# Mutating a nanobody against a Streptomyces MBL fold metallo-hydrolase

The target, an MBL fold metallo-hydrolase from Streptomyces (possibly one domain of it): REVEDGDILDFGGGAVVIAVPGHTEGSIALHLPEPAVLFTGDAVANVGRTMLGVFNTDRARAIESLHRLAKLEVETAVFGHGDPIGRGATAALQAAAAATM

The starting nanobody: QVQLVESGGGLVQAGGSLRLSCAASGRNTRLATSAWFRQAPGKEREFVAAVKRRGRTHYADSVKGRFTISRDNAKNTVFLQMNSLKPEDTAVYYCAASRLLLKGYGEDDFDYWGQGTQVTVSS

Structure prediction before any mutation:
Amino acid sequence: REVEDGDILDFGGGAVVIAVPGHTEGSIALHLPEPAVLFTGDAVANVGRTMLGVFNTDRARAIESLHRLAKLEVETAVFGHGDPIGRGATAALQAAAAATM
Amino acid sequence: QVQLVESGGGLVQAGGSLRLSCAASGRNTRLATSAWFRQAPGKEREFVAAVKRRGRTHYADSVKGRFTISRDNAKNTVFLQMNSLKPEDTAVYYCAASRLLLKGYGEDDFDYWGQGTQVTVSS
Repeated sequence: REVEDGDILDFGGGAVVIAVPGHTEGSIALHLPEPAVLFTGDAVANVGRTMLGVFNTDRARAIESLHRLAKLEVETAVFGHGDPIGRGATAALQAAAAATM
Repeated sequence: QVQLVESGGGLVQAGGSLRLSCAASGRNTRLATSAWFRQAPGKEREFVAAVKRRGRTHYADSVKGRFTISRDNAKNTVFLQMNSLKPEDTAVYYCAASRLLLKGYGEDDFDYWGQGTQVTVSS
């Protein structure tokens, strides 16, 4: 069964599925509100700096997705590419979103 | 998937108190961020208070010290205790919620909304 935006998966105290189209149409992120953790998949990369993911099929949608993630409270972020951020990840996501303006 | 139903509104004299409740029902009622908004006649809807699942709270300056937001996770219910009510608090109060842990409390950040409950404070 496919997962949809807003579904809750039974791990990590409840992992909320977030649709983040742009890299692919079906790209998802997972938000674990309890520990304030975000798994961004390829929507966001952290290679030298936090930035919009690359090789997007629809850049405008990818930017919207990044801005959606930047509205979350995140301590720890784990990316499809690049090193994780252990603390204060919201600020890095917000900086990445601002860079797309 | 989630329905929010407010209750506890009514008419009260200035200086009085009311307690609003917001019950969540439906599938997967694990809500990480809950909030109250209000809309007075002729005004835009404004943020009142928010509570996160672990209990951290935030308040609009206009209600700090008078209103207390709280939650009962076992009952999937969020409360707004309103003390020292003023005529300026007259509004329709809306419950709002998100499954996500939100950094800010804009109207557009919340996915689920109740129908609202009227609070009228007479002088």

Residues are numbered sequentially along each chain, without an antibody numbering scheme. The target site combined a largely hydrophobic strand surface (I8, V16, I18, H31), loops bearing the acidic D10, E34 and E73, and helical residues including K71 and T90. The nanobody approached it with all three of its binding loops, CDR1, CDR2 and CDR3.

None of these nanobodies was made or assayed, so every structure and outcome is a computed prediction.

## 1. R54->N and R56->Q

Were the binder to take on R54->N and R56->Q, the predicted result would be weaker binding. These CDR2 arginines had formed salt bridges with target E34 and E73, respectively. The shorter, neutral amides found no stable partners, suggesting that this acidic patch favored some positive charge. The starting design was kept.

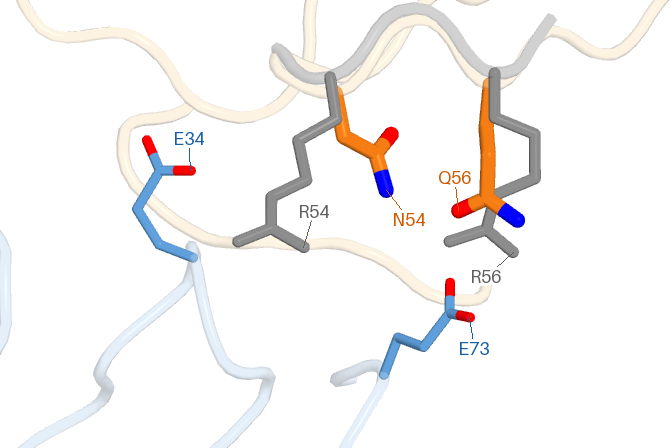
R54->N and R56->Q with target E34 and E73, showing old side chains in gray, new ones in orange and target residues in blue. These views use one predicted model apiece and draw its polar contacts as dashes; some don't hold up in repeat predictions, and the text doesn't count them.

## 2. R54->Y and R99->S

With R54->Y and R99->S, modelled binding appeared diminished. Tyrosine traded the salt bridge for packing against target P33 and E34 and a hydrogen bond to the E34 backbone. In CDR3, R99 had lain across target I8 and V16 and hydrogen-bonded to the G6 backbone, whereas serine only grazed V16 and P33. Arginine offers a long, partly nonpolar stem with a polar tip, which serine probably could not replace.

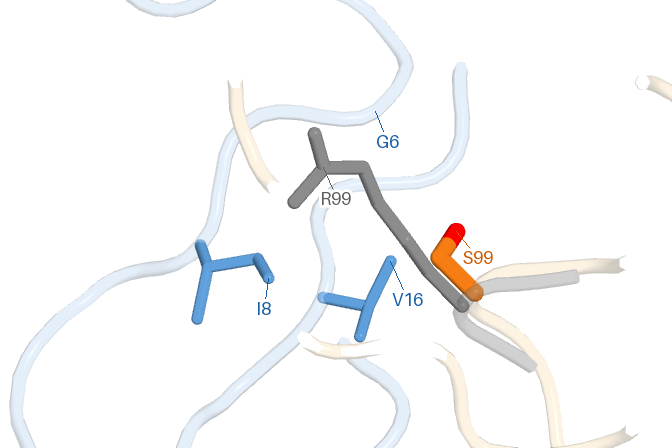
R99->S with target G6, I8 and V16.

## 3. R99->N and K103->P

Predicted binding after R99->N and K103->P: sharply reduced. The variant could not be placed reliably on the target. CDR3's K103 had made a backbone hydrogen bond with target K71 and rested against T90. Proline restricts the backbone and lacks an amide hydrogen, while asparagine lacks arginine's reach, so either could have been responsible.

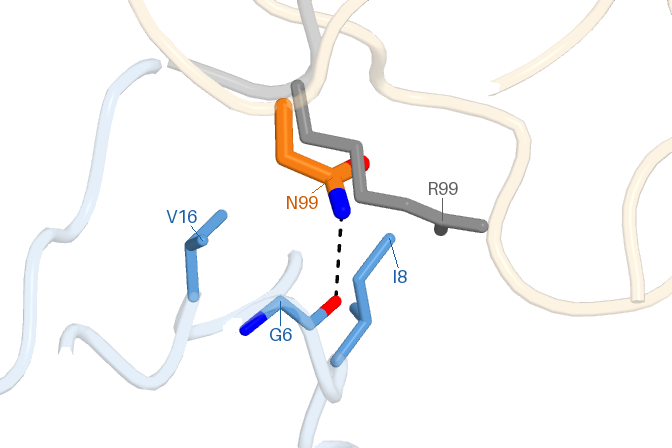
R99->N with target G6, I8 and V16.

## 4. R30->I and R99->V

Taking on R30->I and R99->V would be expected to cost much of the binding. CDR1's R30 had paired with target E34 and hydrogen-bonded to the G13 backbone. No dependable bound structure emerged, but neither hydrophobic replacement could have supplied the polar interactions of an arginine tip.

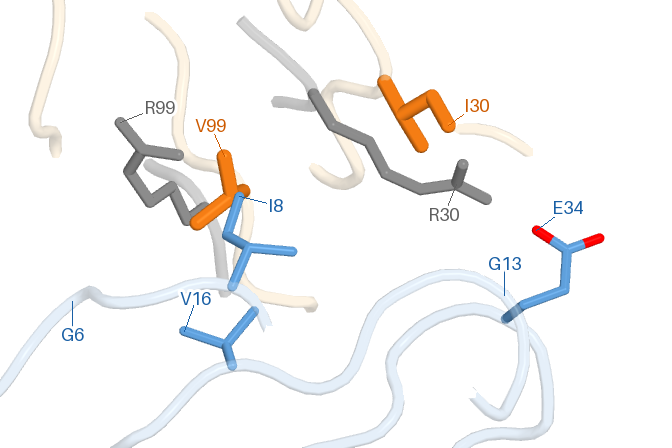
R30->I and R99->V with target G6, I8, G13, V16 and E34.

## 5. K52->N and L102->P

In the presence of K52->N and L102->P, predicted binding appeared greatly diminished, and the binding position became uncertain. CDR2's K52 had formed a salt bridge with target E73. L102 had only brushed target K71, L72 and E73, but it lay between binder L101 and K103, whose backbones bonded to the target. Proline may have distorted that stretch.

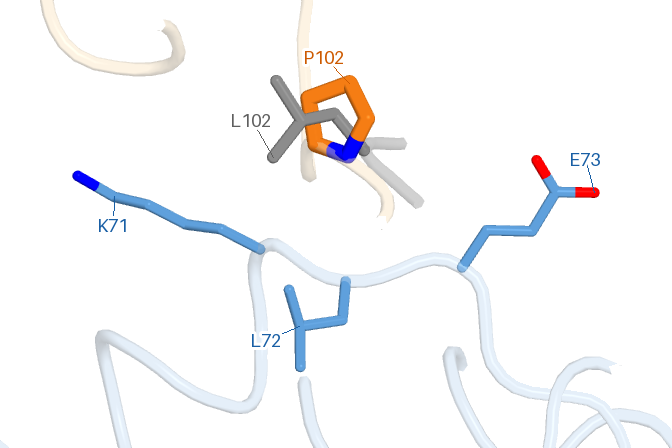
L102->P, laid onto the earlier design's pose, with target K71, L72 and E73.

## 6. R30->I and R99->G

Computed binding after R30->I and R99->G: much weaker. I30 held no lasting contact in place of those with target G13 and E34. G99 merely skimmed target V16 and P33, giving up I8 and the bond to G6. The loss plausibly reflected the missing reach of these arginines, though their contributions could not be separated.

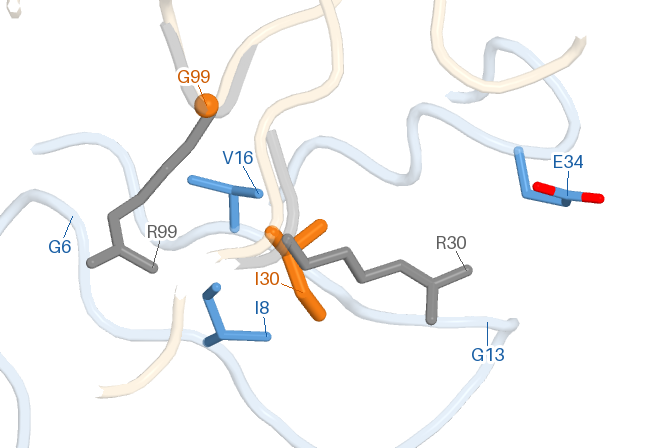
R30->I and R99->G with target G6, I8, G13, V16 and E34.

## 7. R30->G and L100->K

Were R30->G and L100->K introduced, predicted binding would fall. G30 made no steady contact. CDR3's L100 had nestled among target V16, I18, H31 and L72, but lysine retained only I18 and L72, probably fitting this mostly nonpolar patch less well. Binder N28 also left target I8, and R99 left V16. New contacts with target K71 and E73 did not compensate.

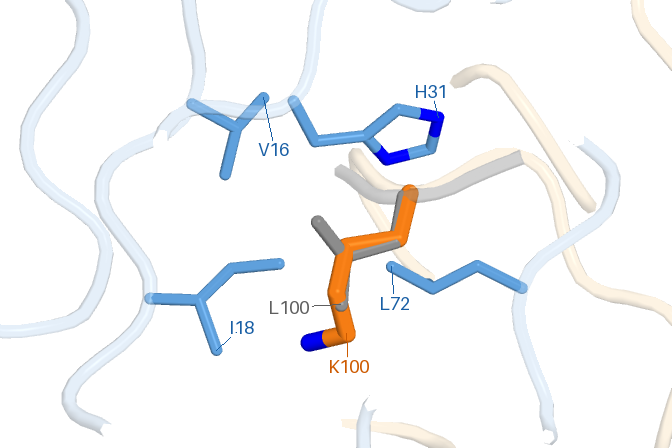
L100->K with target V16, I18, H31 and L72.

## 8. N28->D and T29->S

With N28->D and T29->S in CDR1, modelled binding appeared enhanced, and this became the best design so far. Position 28 still leaned on target I8, and position 29 still had no stable contact. Neighboring R30, however, gave up its bond to target G13, packed against I8 and formed a salt bridge with D10. The benefit may therefore have come indirectly, through a repositioned arginine.

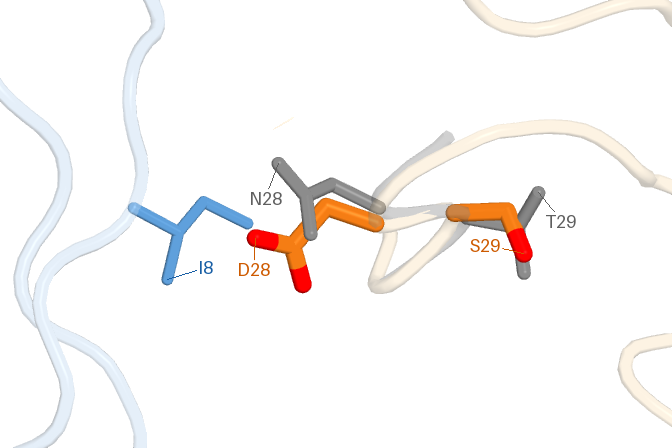
N28->D and T29->S with target I8.

## 9. R30->D and R53->T

Predicted binding after R30->D and R53->T: reduced. Aspartate lost R30's contacts with target I8 and D10, and its charge would tend to repel D10. In CDR2, threonine kept R53's packing against target E34 but not its salt bridge. Binder R99 also lost its bond to target G6. Removing positive charge beside these acids was a likely cause.

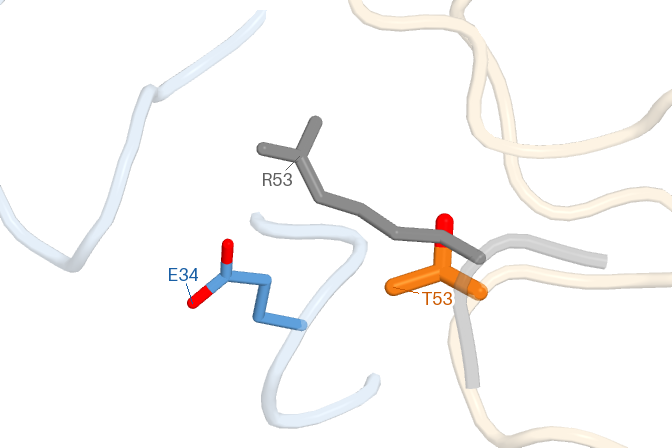
R53->T with target E34.

## 10. R53->K and L101->F

Were the binder to carry R53->K and L101->F, a large loss of binding would be expected. No reliable complex was obtained. CDR3's L101 had fitted against target P33, A36 and E73, with a backbone hydrogen bond to E73. Lysine preserved the charge facing target E34, making crowding by the phenyl ring the likelier, though unproven, explanation.

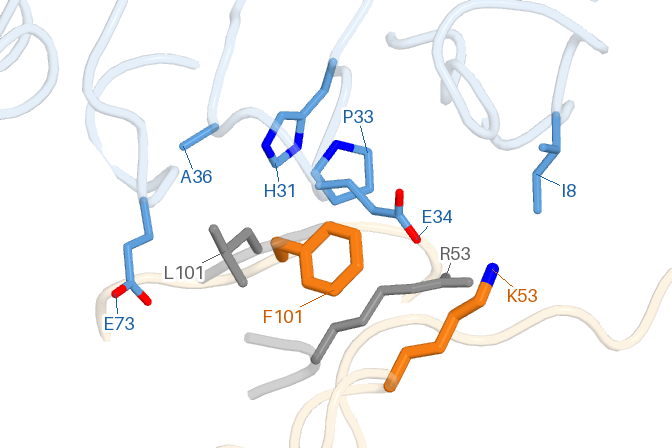
R53->K and L101->F with target I8, H31, P33, E34, A36 and E73.

## 11. D28->N and K103->P

In the presence of D28->N and K103->P, computed binding appeared severely diminished, with no trustworthy placement. The first mutation restored the starting residue, which had also touched target I8. Suspicion thus fell more on proline, which, as in step 3, may have disrupted the backbone pairing with target K71.

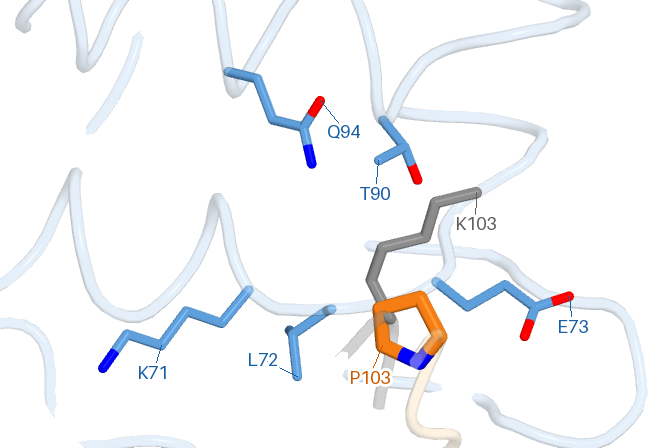
K103->P with target K71, L72, E73, T90 and Q94.

## 12. L101->E and L102->F

Modelled binding after L101->E and L102->F: weaker. E101 kept the backbone bond to target E73 but lost leucine's packing and brought a negative charge close to that glutamate, probably unfavorably. F102 gained packing against target K71 and L72. Elsewhere, binder R53 exchanged its salt bridge with target E34 for a bond to the P33 backbone, and K103 left target T90.

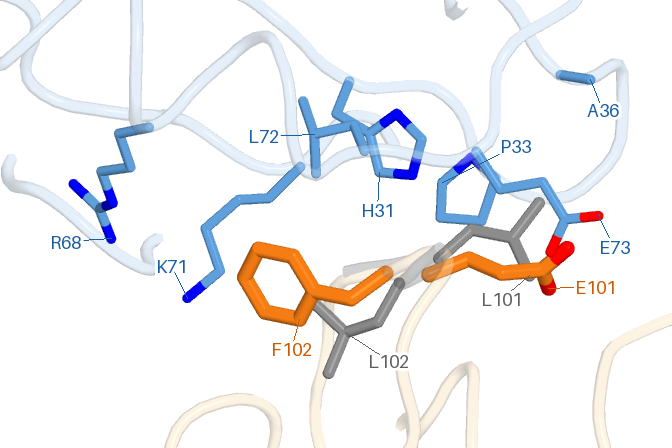
L101->E and L102->F with target H31, P33, A36, R68, K71, L72 and E73.

## 13. R56->D and L101->V

Adopting R56->D and L101->V would be predicted to weaken binding. D56 lost the salt bridge with target E73 and added negative charge to a loop facing acids. V101 kept the backbone bond to E73 but packed against target H31 and P33, leaving A36. Binder R30 also lost its pairing with target D10, so no single cause stood out.

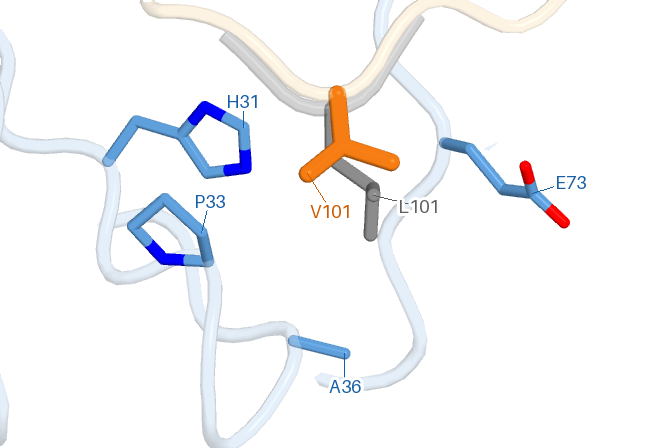
L101->V with target H31, P33, A36 and E73.

## 14. R30->S and L102->F

With R30->S and L102->F, predicted binding appeared much diminished, and the complex could not be modelled with confidence. F102 had been accommodated beside target K71 and L72 in step 12, which pointed tentatively to the loss of R30's contacts with target I8 and D10.

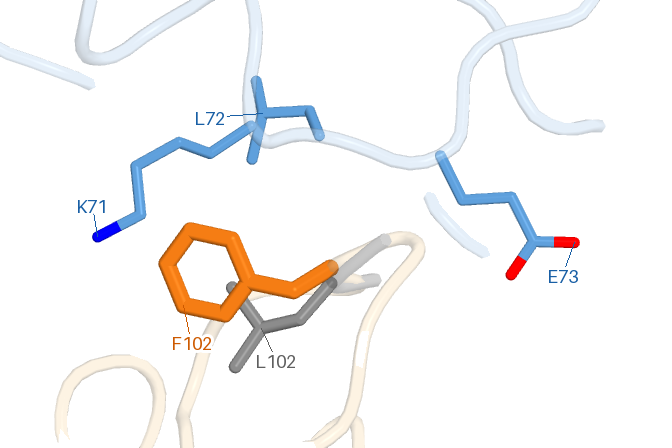
L102->F with target K71, L72 and E73.

## 15. R54->Y and G104->P

Expected binding after R54->Y and G104->P: greatly reduced, with no convincing bound arrangement. R54 had by now been only skirting target P33 to A36 and E75, and CDR3's G104 had just grazed target K71. Such light contacts did not explain the result. Glycine can adopt backbone angles that proline cannot, so the loop's shape may have suffered.

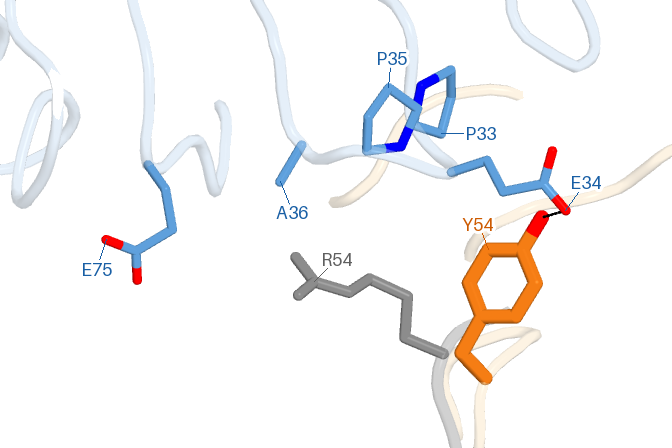
R54->Y with target P33, E34, P35, A36 and E75.

## 16. K52->N and R53->K

Were the binder to take on K52->N and R53->K, predicted binding would stay about the same. K53 preserved the packing and salt bridge with target E34. N52 hydrogen-bonded to target E73, while binder R54 picked up a salt bridge there, suggesting that CDR2's basic residues could cover for one another. Binder R56 and K103 gained packing on E73, but D28 left target I8 and K103 left T90. The step 8 design was retained.

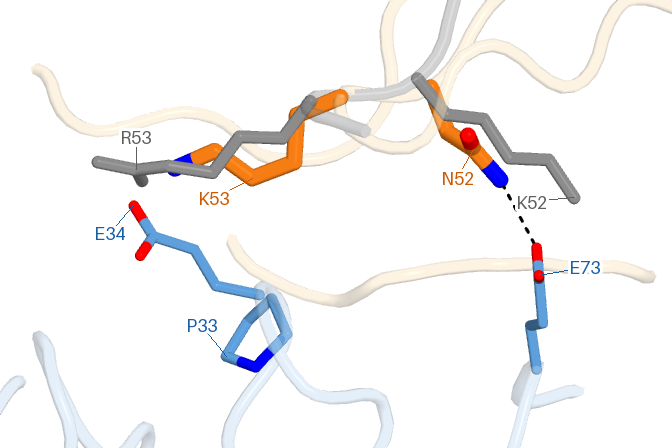
K52->N and R53->K with target P33, E34 and E73.

## 17. R99->F and L100->N

In the presence of R99->F and L100->N, modelled binding appeared far weaker, and no credible pose was found. Phenylalanine could not reproduce arginine's side-chain hydrogen bonding near target G6. Asparagine would put a polar group where leucine had packed against target V16, I18, H31 and L72. Either might have loosened CDR3's hold on the strands.

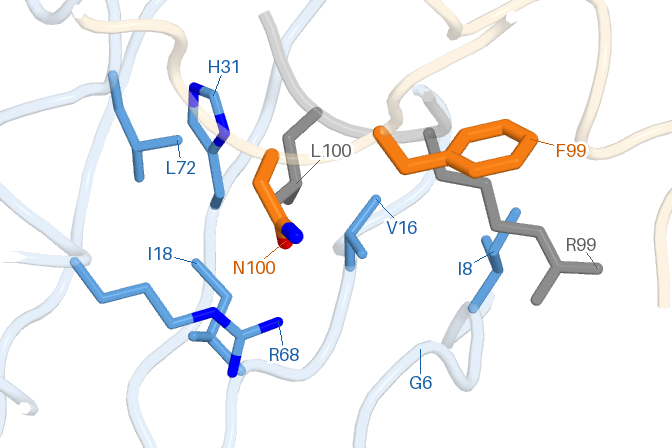
R99->F and L100->N, laid onto the earlier design's pose, with target G6, I8, V16, I18, H31, R68 and L72.

## 18. L101->T and G106->P

Predicted binding after L101->T and G106->P: improved, giving a new best design so far. T101 gave up packing on target P33 and A36, kept its contacts with E73, and added hydrogen bonding to H31. Threonine resembles valine in size but carries a hydroxyl, which may have suited this partly polar spot. P106, like the glycine before it, had no steady target contact, though it may have stiffened CDR3. Binder K103 and D109 also gained packing on target E73 and K71, respectively.

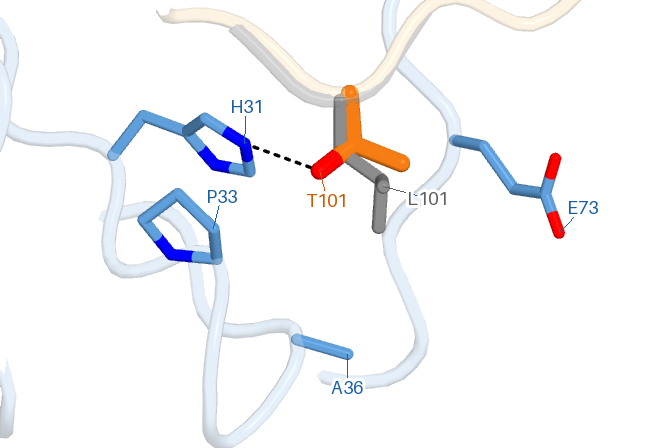
L101->T with target H31, P33, A36 and E73.

## 19. R56->S and Y105->F

Introducing R56->S and Y105->F would be expected to strengthen binding, and both were carried forward. Serine lost R56's packing and salt bridge with target E73, and CDR3 position 105 had no stable contact before or after. Binder R54 gained a hydrogen bond to the target's E34 backbone. The contacts did not fully explain the gain, but R56's salt bridge was evidently dispensable here.

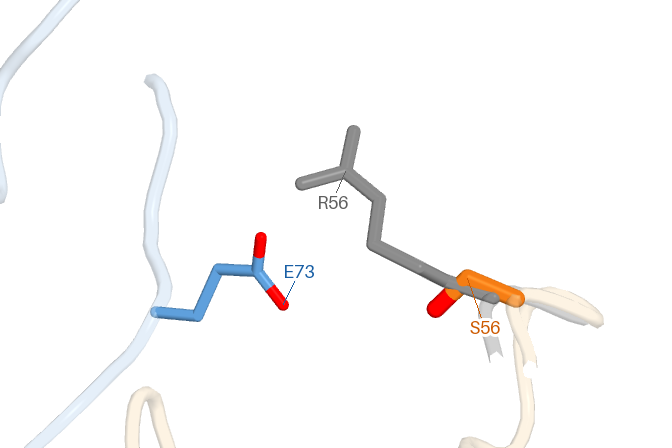
R56->S with target E73.

## The best design and what the target wants

The step 19 design was the best overall, with a confidently modelled interface and predicted binding far better than at the start. It carried N28->D, T29->S, R56->S, L101->T, Y105->F and G106->P.

Its sequence: QVQLVESGGGLVQAGGSLRLSCAASGRDSRLATSAWFRQAPGKEREFVAAVKRRGSTHYADSVKGRFTISRDNAKNTVFLQMNSLKPEDTAVYYCAASRLTLKGFPEDDFDYWGQGTQVTVSS

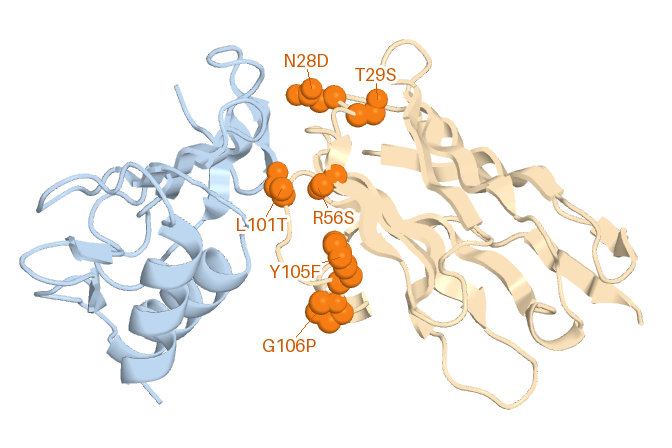
The final complex, with the target in pale blue, the binder in pale orange and side chains that differ from the start as orange spheres.

Mutations always came in pairs, so preferences at single positions remain inferences. In CDR3, the predictions favored a long arginine at 99, spanning target I8 and V16 to reach G6, and a hydrophobic leucine at 100 against V16, I18, H31 and L72. Binder T101 and K103 supplied backbone bonds to target E73 and K71, and the acidic D109 paired with K71. Small, polar threonine was favored at 101 alongside P106, although its bonding to target H31 did not persist in the final model.

Around the target's acids, the predictions favored well-placed positive charge: binder R30 facing D10, arginine or lysine at 53 facing E34, and lysine or a hydrogen-bonding substitute at 52 facing E73. Binder D28, A32 and R54 added packing against target I8, P33 and A36, respectively, while position 56 did not need a charge.

The predictions argued against replacing binder R30, R99 or L100, placing acids at 30, 56 or 101, putting a bulky ring at 101, or introducing proline at 102 to 104, where the CDR3 backbone ran closely along the target.